Q: The target is an ester cyclase from Alphaproteobacteria, possibly one domain of it: MKLDHHTKKKVHFMDAIITGSDATQAARLDSLRRFYAAFSTGDAAELDEALTADWDEEPRNQGQDPGREPMKQFIAGVRQALPDLTIEIKEVVFGDQKVAVRAEMRGTHTADFFGVPATGRPYAIRLHEFHSFEGSQIAYTWHLEDWFGFLSQIGAWPVAPGGDEA

The starting nanobody, numbered sequentially along its chain, is: EVQLVESGGGLVQPGGSLRLSCTASGMIFPINIMGWYRQAPGNQRELAATISWVGHIKYADSVKGRFTISRDKNTVYLQMNSLKPEDTAVYYCHLEVFLGPLNTIDYWGQGTQVTVSS

Predicted structure:
Amino acid sequence: MKLDHHTKKKVHFMDAIITGSDATQAARLDSLRRFYAAFSTGDAAELDEALTADWDEEPRNQGQDPGREPMKQFIAGVRQALPDLTIEIKEVVFGDQKVAVRAEMRGTHTADFFGVPATGRPYAIRLHEFHSFEGSQIAYTWHLEDWFGFLSQIGAWPVAPGGDEA
Amino acid sequence: EVQLVESGGGLVQPGGSLRLSCTASGMIFPINIMGWYRQAPGNQRELAATISWVGHIKYADSVKGRFTISRDKNTVYLQMNSLKPEDTAVYYCHLEVFLGPLNTIDYWGQGTQVTVSS
Repeated sequence: MKLDHHTKKKVHFMDAIITGSDATQAARLDSLRRFYAAFSTGDAAELDEALTADWDEEPRNQGQDPGREPMKQFIAGVRQALPDLTIEIKEVVFGDQKVAVRAEMRGTHTADFFGVPATGRPYAIRLHEFHSFEGSQIAYTWHLEDWFGFLSQIGAWPVAPGGDEA
Repeated sequence: EVQLVESGGGLVQPGGSLRLSCTASGMIFPINIMGWYRQAPGNQRELAATISWVGHIKYADSVKGRFTISRDKNTVYLQMNSLKPEDTAVYYCHLEVFLGPLNTIDYWGQGTQVTVSS
């Protein structure tokens, strides 16, 4: 399998770094923008262009059905919990079979989240994700979010159940 | 495995008091919510009171001011005062453990009967 260092191109697109771009990657990059924009705007119709109908992910939430349509419902839930959430793509690396995305999720903790009442504190956490494609549409996503960083930034630390330190 | 052991139910006259307790045992990730849900015959199970790992408390409107939830580590208590016949239900201990912000595992106790005679 050939790695992406034969045709490397760094493209600053609104500060994003793009590596390994070619003609077919422009359409895939557009799908990535639409996918992350759905989280930032709540416009789940973007997923019709960005994802295959049978899109799946790892990990999947407990009890969640796979597919594009259940993901639309999940995004609605995320927007309800984090109404001002935005995601900024920081870097995209195009490989032969996978595309790696480095992104940042930002917002303000304004509602109950993780069992923690609103703190009003800002957060900015890292997202590291891999995607595979069918044509120009994302077919599968491997995702990791820095939720420990989130809890740290809003000041929520594990303590003995029932409140104050014993 | 994770187990919830409840106690404190029983029969009481209107206006009386009961104290429920529930202890969670096993390997329990500290980011969680514990609480009590109740189910009267023919009804759906409903929240009565919860308390999160940071001490954040929620009450159903129907019990607010009469019930007090508290927590000591993995043990949760429900002090039920000024009990009414409509409080008659099976009370279930609940533990909700976070795997991610919108991704949880739920554990339920066996339930303990609370009967308020009318």

A: All structures and effects here are computed, not measured, with each outcome resting on how a structure prediction model scores the interface.

Q: What does L102F do in the binder's CDR3?

A: It is predicted to bind better and becomes the parent. Leucine touches the target's helical F74 and V78 and makes a backbone hydrogen bond to its N61. Phenylalanine loses that bond but also reaches target F113 and W147, probably filling this hydrophobic patch more fully. Binder T104 gains a backbone bond to target Q62.

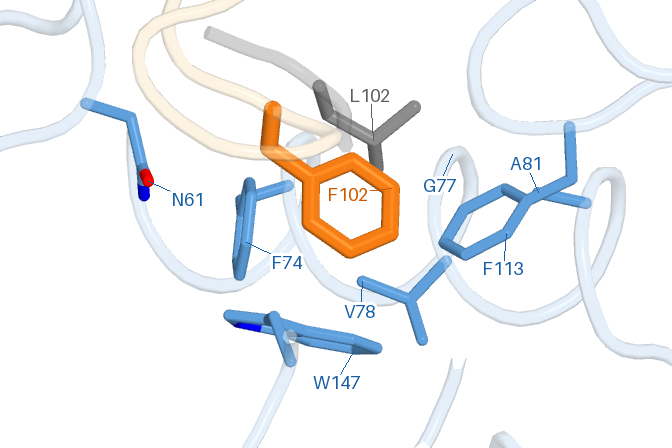
L102F near target F74, V78, F113 and W147, with the old side chain gray, the new one orange and target residues blue. These views use one predicted model apiece and draw its polar contacts as dashes; only those that persist from model to model count as bonds in the text.

Q: What about E96A/F98Y, also in CDR3?

A: The pair comes out ahead in the prediction and is carried forward. Position 96 has no steady target contact either way. Tyrosine keeps phenylalanine's contact with target F114 and adds a hydrogen bond to the G115 backbone, while binder F102 and D106 gain bonds to target Q62. Neither change can be credited alone.

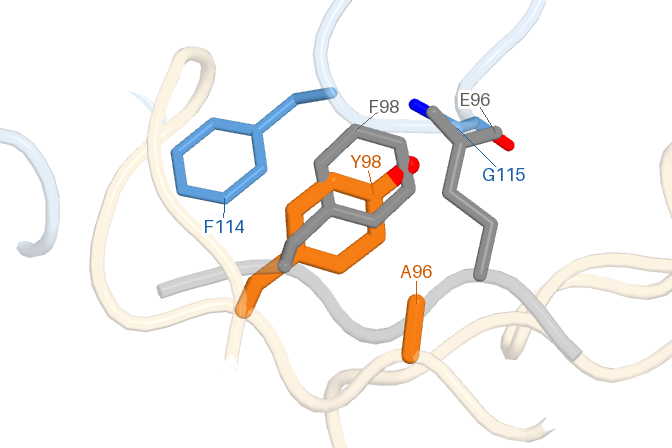
E96A/F98Y with target F114 and G115.

Q: And P30G/F102S?

A: It is far inferior by the score, and the model cannot place the binder reliably. In the parent, CDR1's P30 touches target P158, and F102 occupies the hydrophobic patch. Losing both rings could cost rigidity and buried surface, but there is no dependable structure to check.

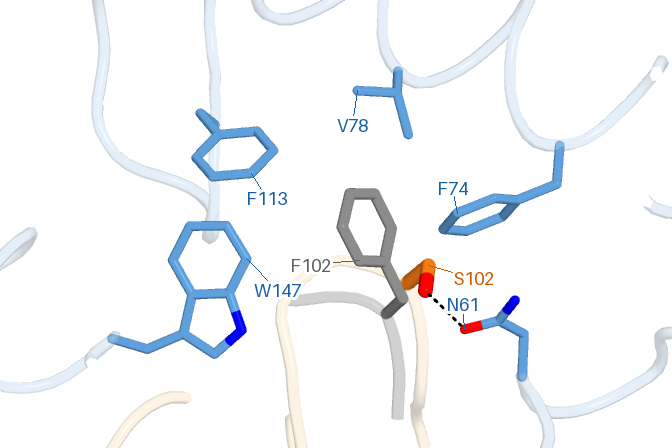
The F102S change, with target F74, V78, F113 and W147.

Q: How does G100L fare in CDR3?

A: Predicted binding is weaker. Glycine only grazes target F114, whereas leucine rests against target P59. Binder F102 and N103 lose their bonds to the target's Q62 backbone, suggesting that leucine shifts the loop.

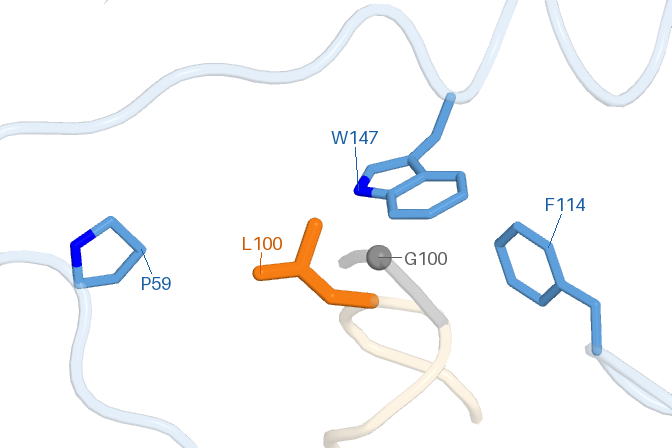
G100L near target P59, F114 and W147.

Q: What happens with N103Y, further along that loop?

A: It is expected to hurt. Asparagine hydrogen bonds to the backbone of target R60 and Q62, while tyrosine merely lies against Q62. This target loop seems to suit a short polar partner.

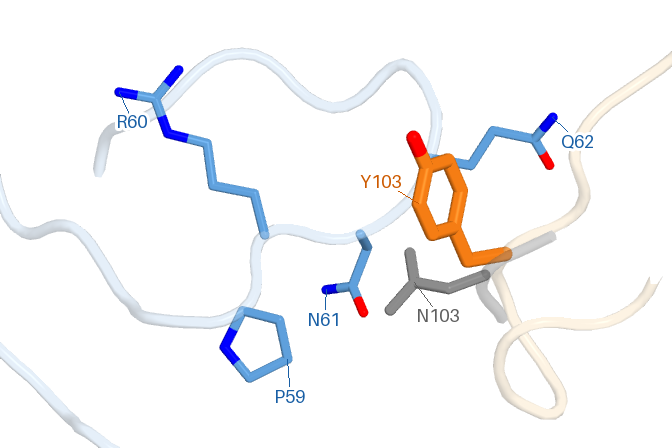
N103Y beside target R60, N61 and Q62.

Q: Suppose the parent takes F102L?

A: It comes out far behind in the prediction. Leucine still touches target F74, V78 and F113, but W147 is out of reach, and binder positions 102 and 104 lose their bonds to target Q62. Being hydrophobic is apparently not enough here.

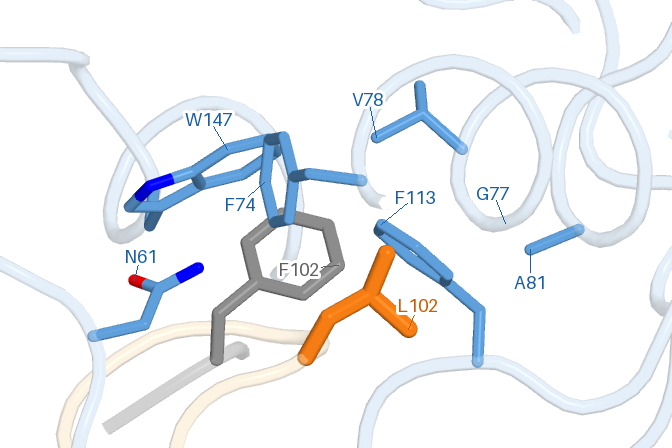
F102L with target F74, V78, F113 and W147.

Q: And F102S by itself?

A: It is predicted to bind much worse. Serine keeps the backbone bond with target Q62 and touches N61, but leaves F74, V78, F113 and W147 entirely. The backbone bond evidently cannot make up for the ring.

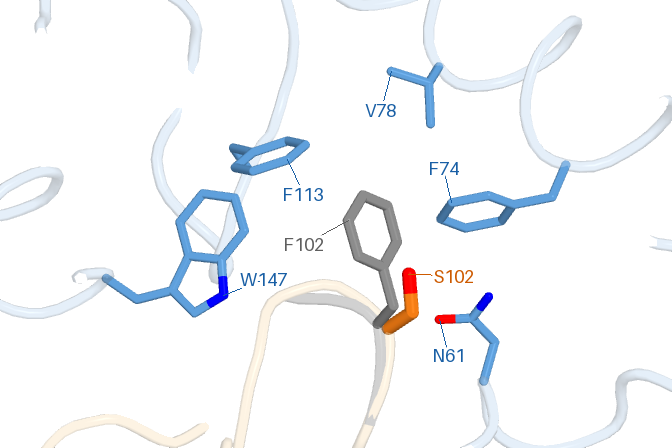
F102S with target N61, F74, V78, F113 and W147.

Q: What comes of P101N/D106N in CDR3?

A: Predicted binding is much weaker. Proline nestles against target F113, F114 and W147, and asparagine retains only W147. At 106, a hydrogen bond to target Q62 fades to a glancing contact, and binder Y98 loses its bond to target G115. Proline may both shape the loop and suit the aromatic surface, though its share is not isolated.

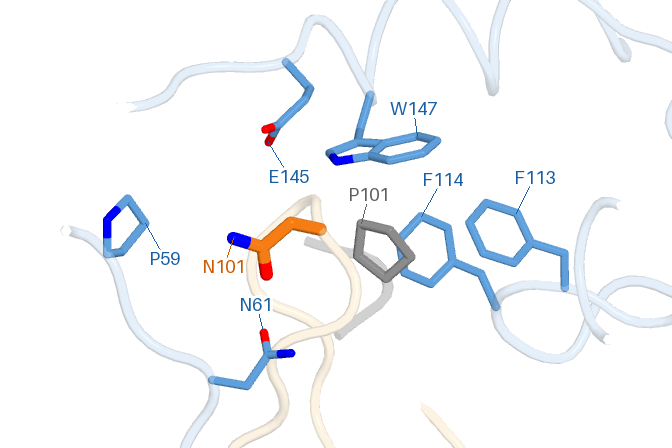
The P101N change near target F113, F114 and W147.

Q: How about I31L in CDR1?

A: It is inferior by the score. Leucine keeps isoleucine's contacts with target F114 and P158 and adds L151, so the contacts do not explain the loss.

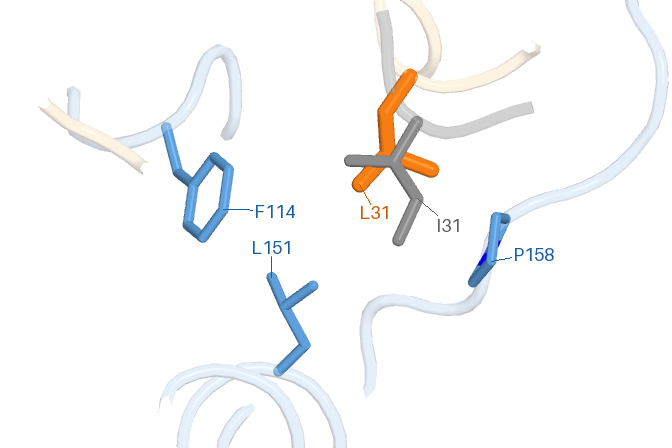
I31L with target F114, L151 and P158.

Q: What does G100K/N103M do?

A: The pair is expected to hurt. Where glycine grazes target F114, lysine also brushes P59, N61, H143, E145 and W147 without settling against any. Methionine touches target N61 and Q62 but lacks asparagine's bonds to the backbone, a plausible cost, as with tyrosine.

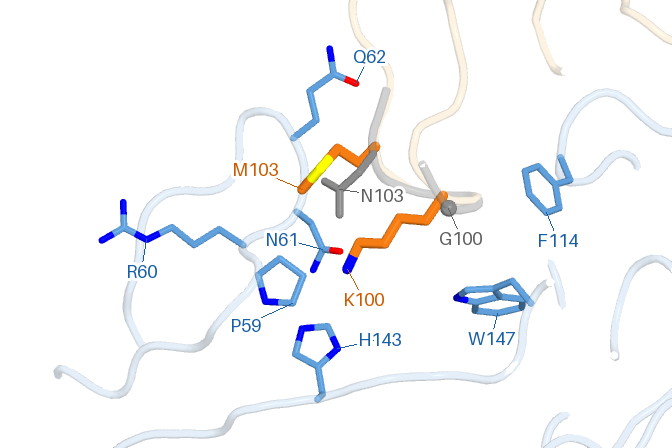
G100K/N103M near target P59, R60, N61, Q62, F114 and W147.

Q: And P30F/T104N?

A: This design is predicted to bind worse. Phenylalanine touches target P158 as proline does. Asparagine keeps the backbone bond to target Q62 but loses threonine's side-chain bond. Binder F102 also loses its Q62 bond, and I31 leaves target P158. These losses may outweigh gains at target V159 and A81.

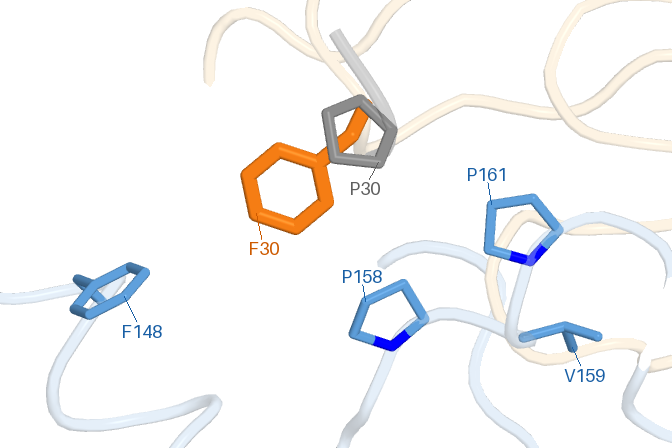
The P30F change near target P158 and V159.

Q: Where does F102N/T104S land?

A: It lands far behind in the prediction. Serine preserves threonine's bonds to target Q62, while asparagine keeps only F74 from the ring's hydrophobic patch. That points to position 102 as the likelier cause.

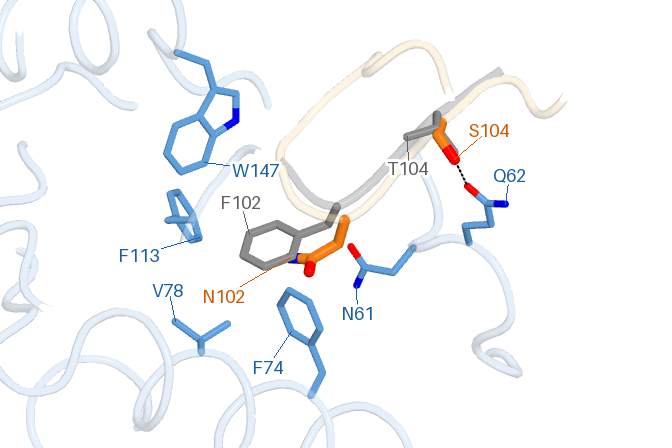
F102N/T104S with target Q62, F74, V78, F113 and W147.

Q: What about Y98F/F102L?

A: Predicted binding is weaker. Position 98 still touches target F114 but loses its bond to the G115 backbone, and leucine again misses target W147. The drop is smaller than with F102L alone, so this gives no evidence that the tyrosine hydroxyl is essential.

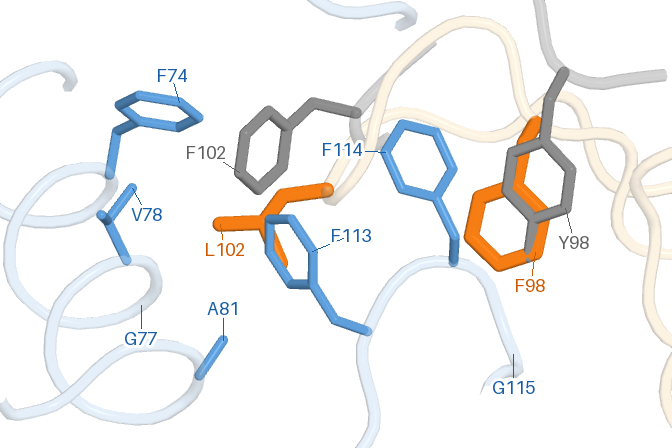
Y98F/F102L with target F74, V78, F113, F114 and G115.

Q: How does S52P/F102Y fare?

A: It is far inferior by the score, with no trustworthy binding arrangement. In the parent, CDR2's S52 hydrogen bonds to the target's G115 backbone, which proline's side chain cannot do. Tyrosine would bring a hydroxyl to the hydrophobic patch. Either could be responsible.

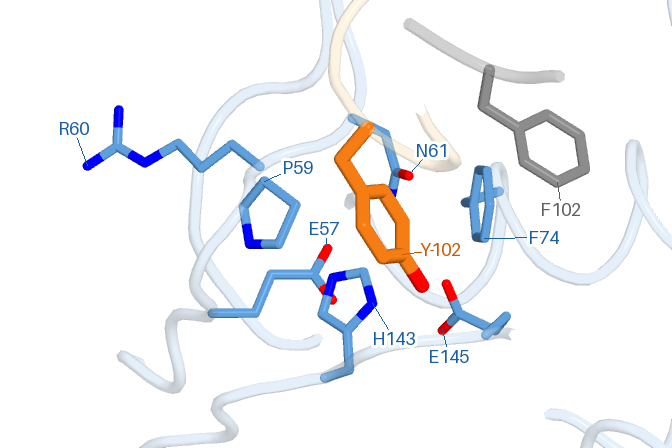
The F102Y change, with the variant laid onto the parent's pose, near target E57, P59, R60, N61 and F74.

Q: What happens with G100T/N103D?

A: It is predicted to bind better and becomes the parent. Threonine rests against target W147, a contact glycine lacks. Aspartate gives up the bond to target R60 but keeps one to the Q62 backbone, lying against N61 and Q62. Binder F102, T104 and D106 each lose a bond to Q62, so compact fit may matter more than those bonds. The two changes share the credit.

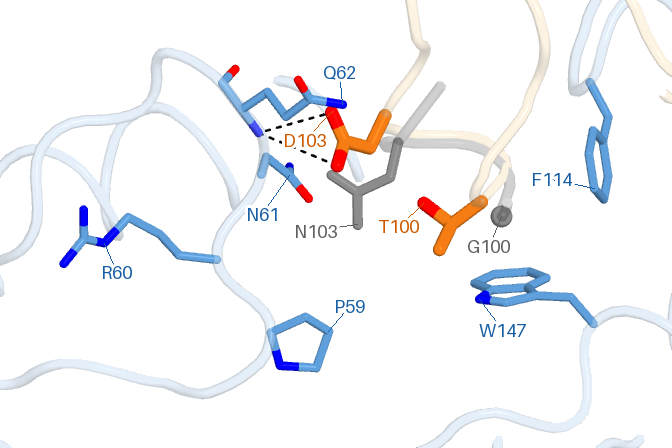
G100T/N103D near target R60, N61, Q62, F114 and W147.

Q: And S52Y/V54I in CDR2?

A: The pair is expected to hurt badly. Tyrosine still touches target G115 but loses serine's bond to its backbone. Isoleucine meets target A156 instead of valine's partner V116, and binder H56 loses target D112. The added bulk probably pushes CDR2 out of place.

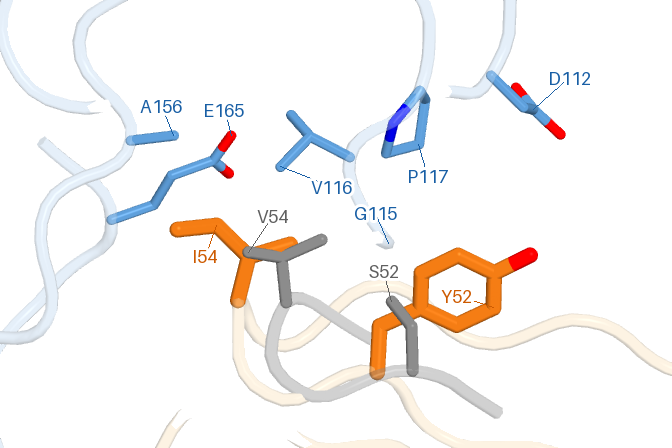
S52Y/V54I with target D112, G115, V116 and A156.

Q: Which design is best overall?

A: The one carrying E96A/F98Y/G100T/L102F/N103D, which has a confidently modelled interface and is predicted to bind far better than the start: EVQLVESGGGLVQPGGSLRLSCTASGMIFPINIMGWYRQAPGNQRELAATISWVGHIKYADSVKGRFTISRDKNTVYLQMNSLKPEDTAVYYCHLAVYLTPFDTIDYWGQGTQVTVSS

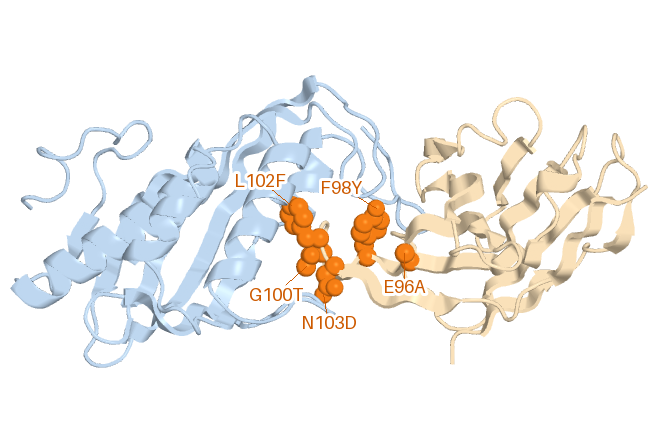
The whole final complex, with the target pale blue, the binder pale orange and side chains that differ from the start as orange spheres.

Q: What does this target want from a binder?

A: Most clearly, the predictions favor phenylalanine at binder position 102, spanning target F74, V78, F113 and W147. Beside it they favor P101 on the aromatic surface and, as a pair, compact T100 against target W147 and short, polar D103 at the Q62 backbone.

The target loop from D112 to P117 supplies the other anchor. Binder S52, W53 and Y98 hydrogen bond to its backbone, V54 covers its V116, and H56 and K58 meet its D112 with a hydrogen bond and a salt bridge. Only the partners at 52, 54 and 98 are varied, always alongside another change, so this side is less well tested. Nearby, binder position 31 does better with isoleucine than leucine.

The predictions argue against smaller or polar residues at 102, long side chains at 100, large hydrophobic ones at 103, and designs that replace P101 or S52. Extra contacts alone do not guarantee stronger predicted binding.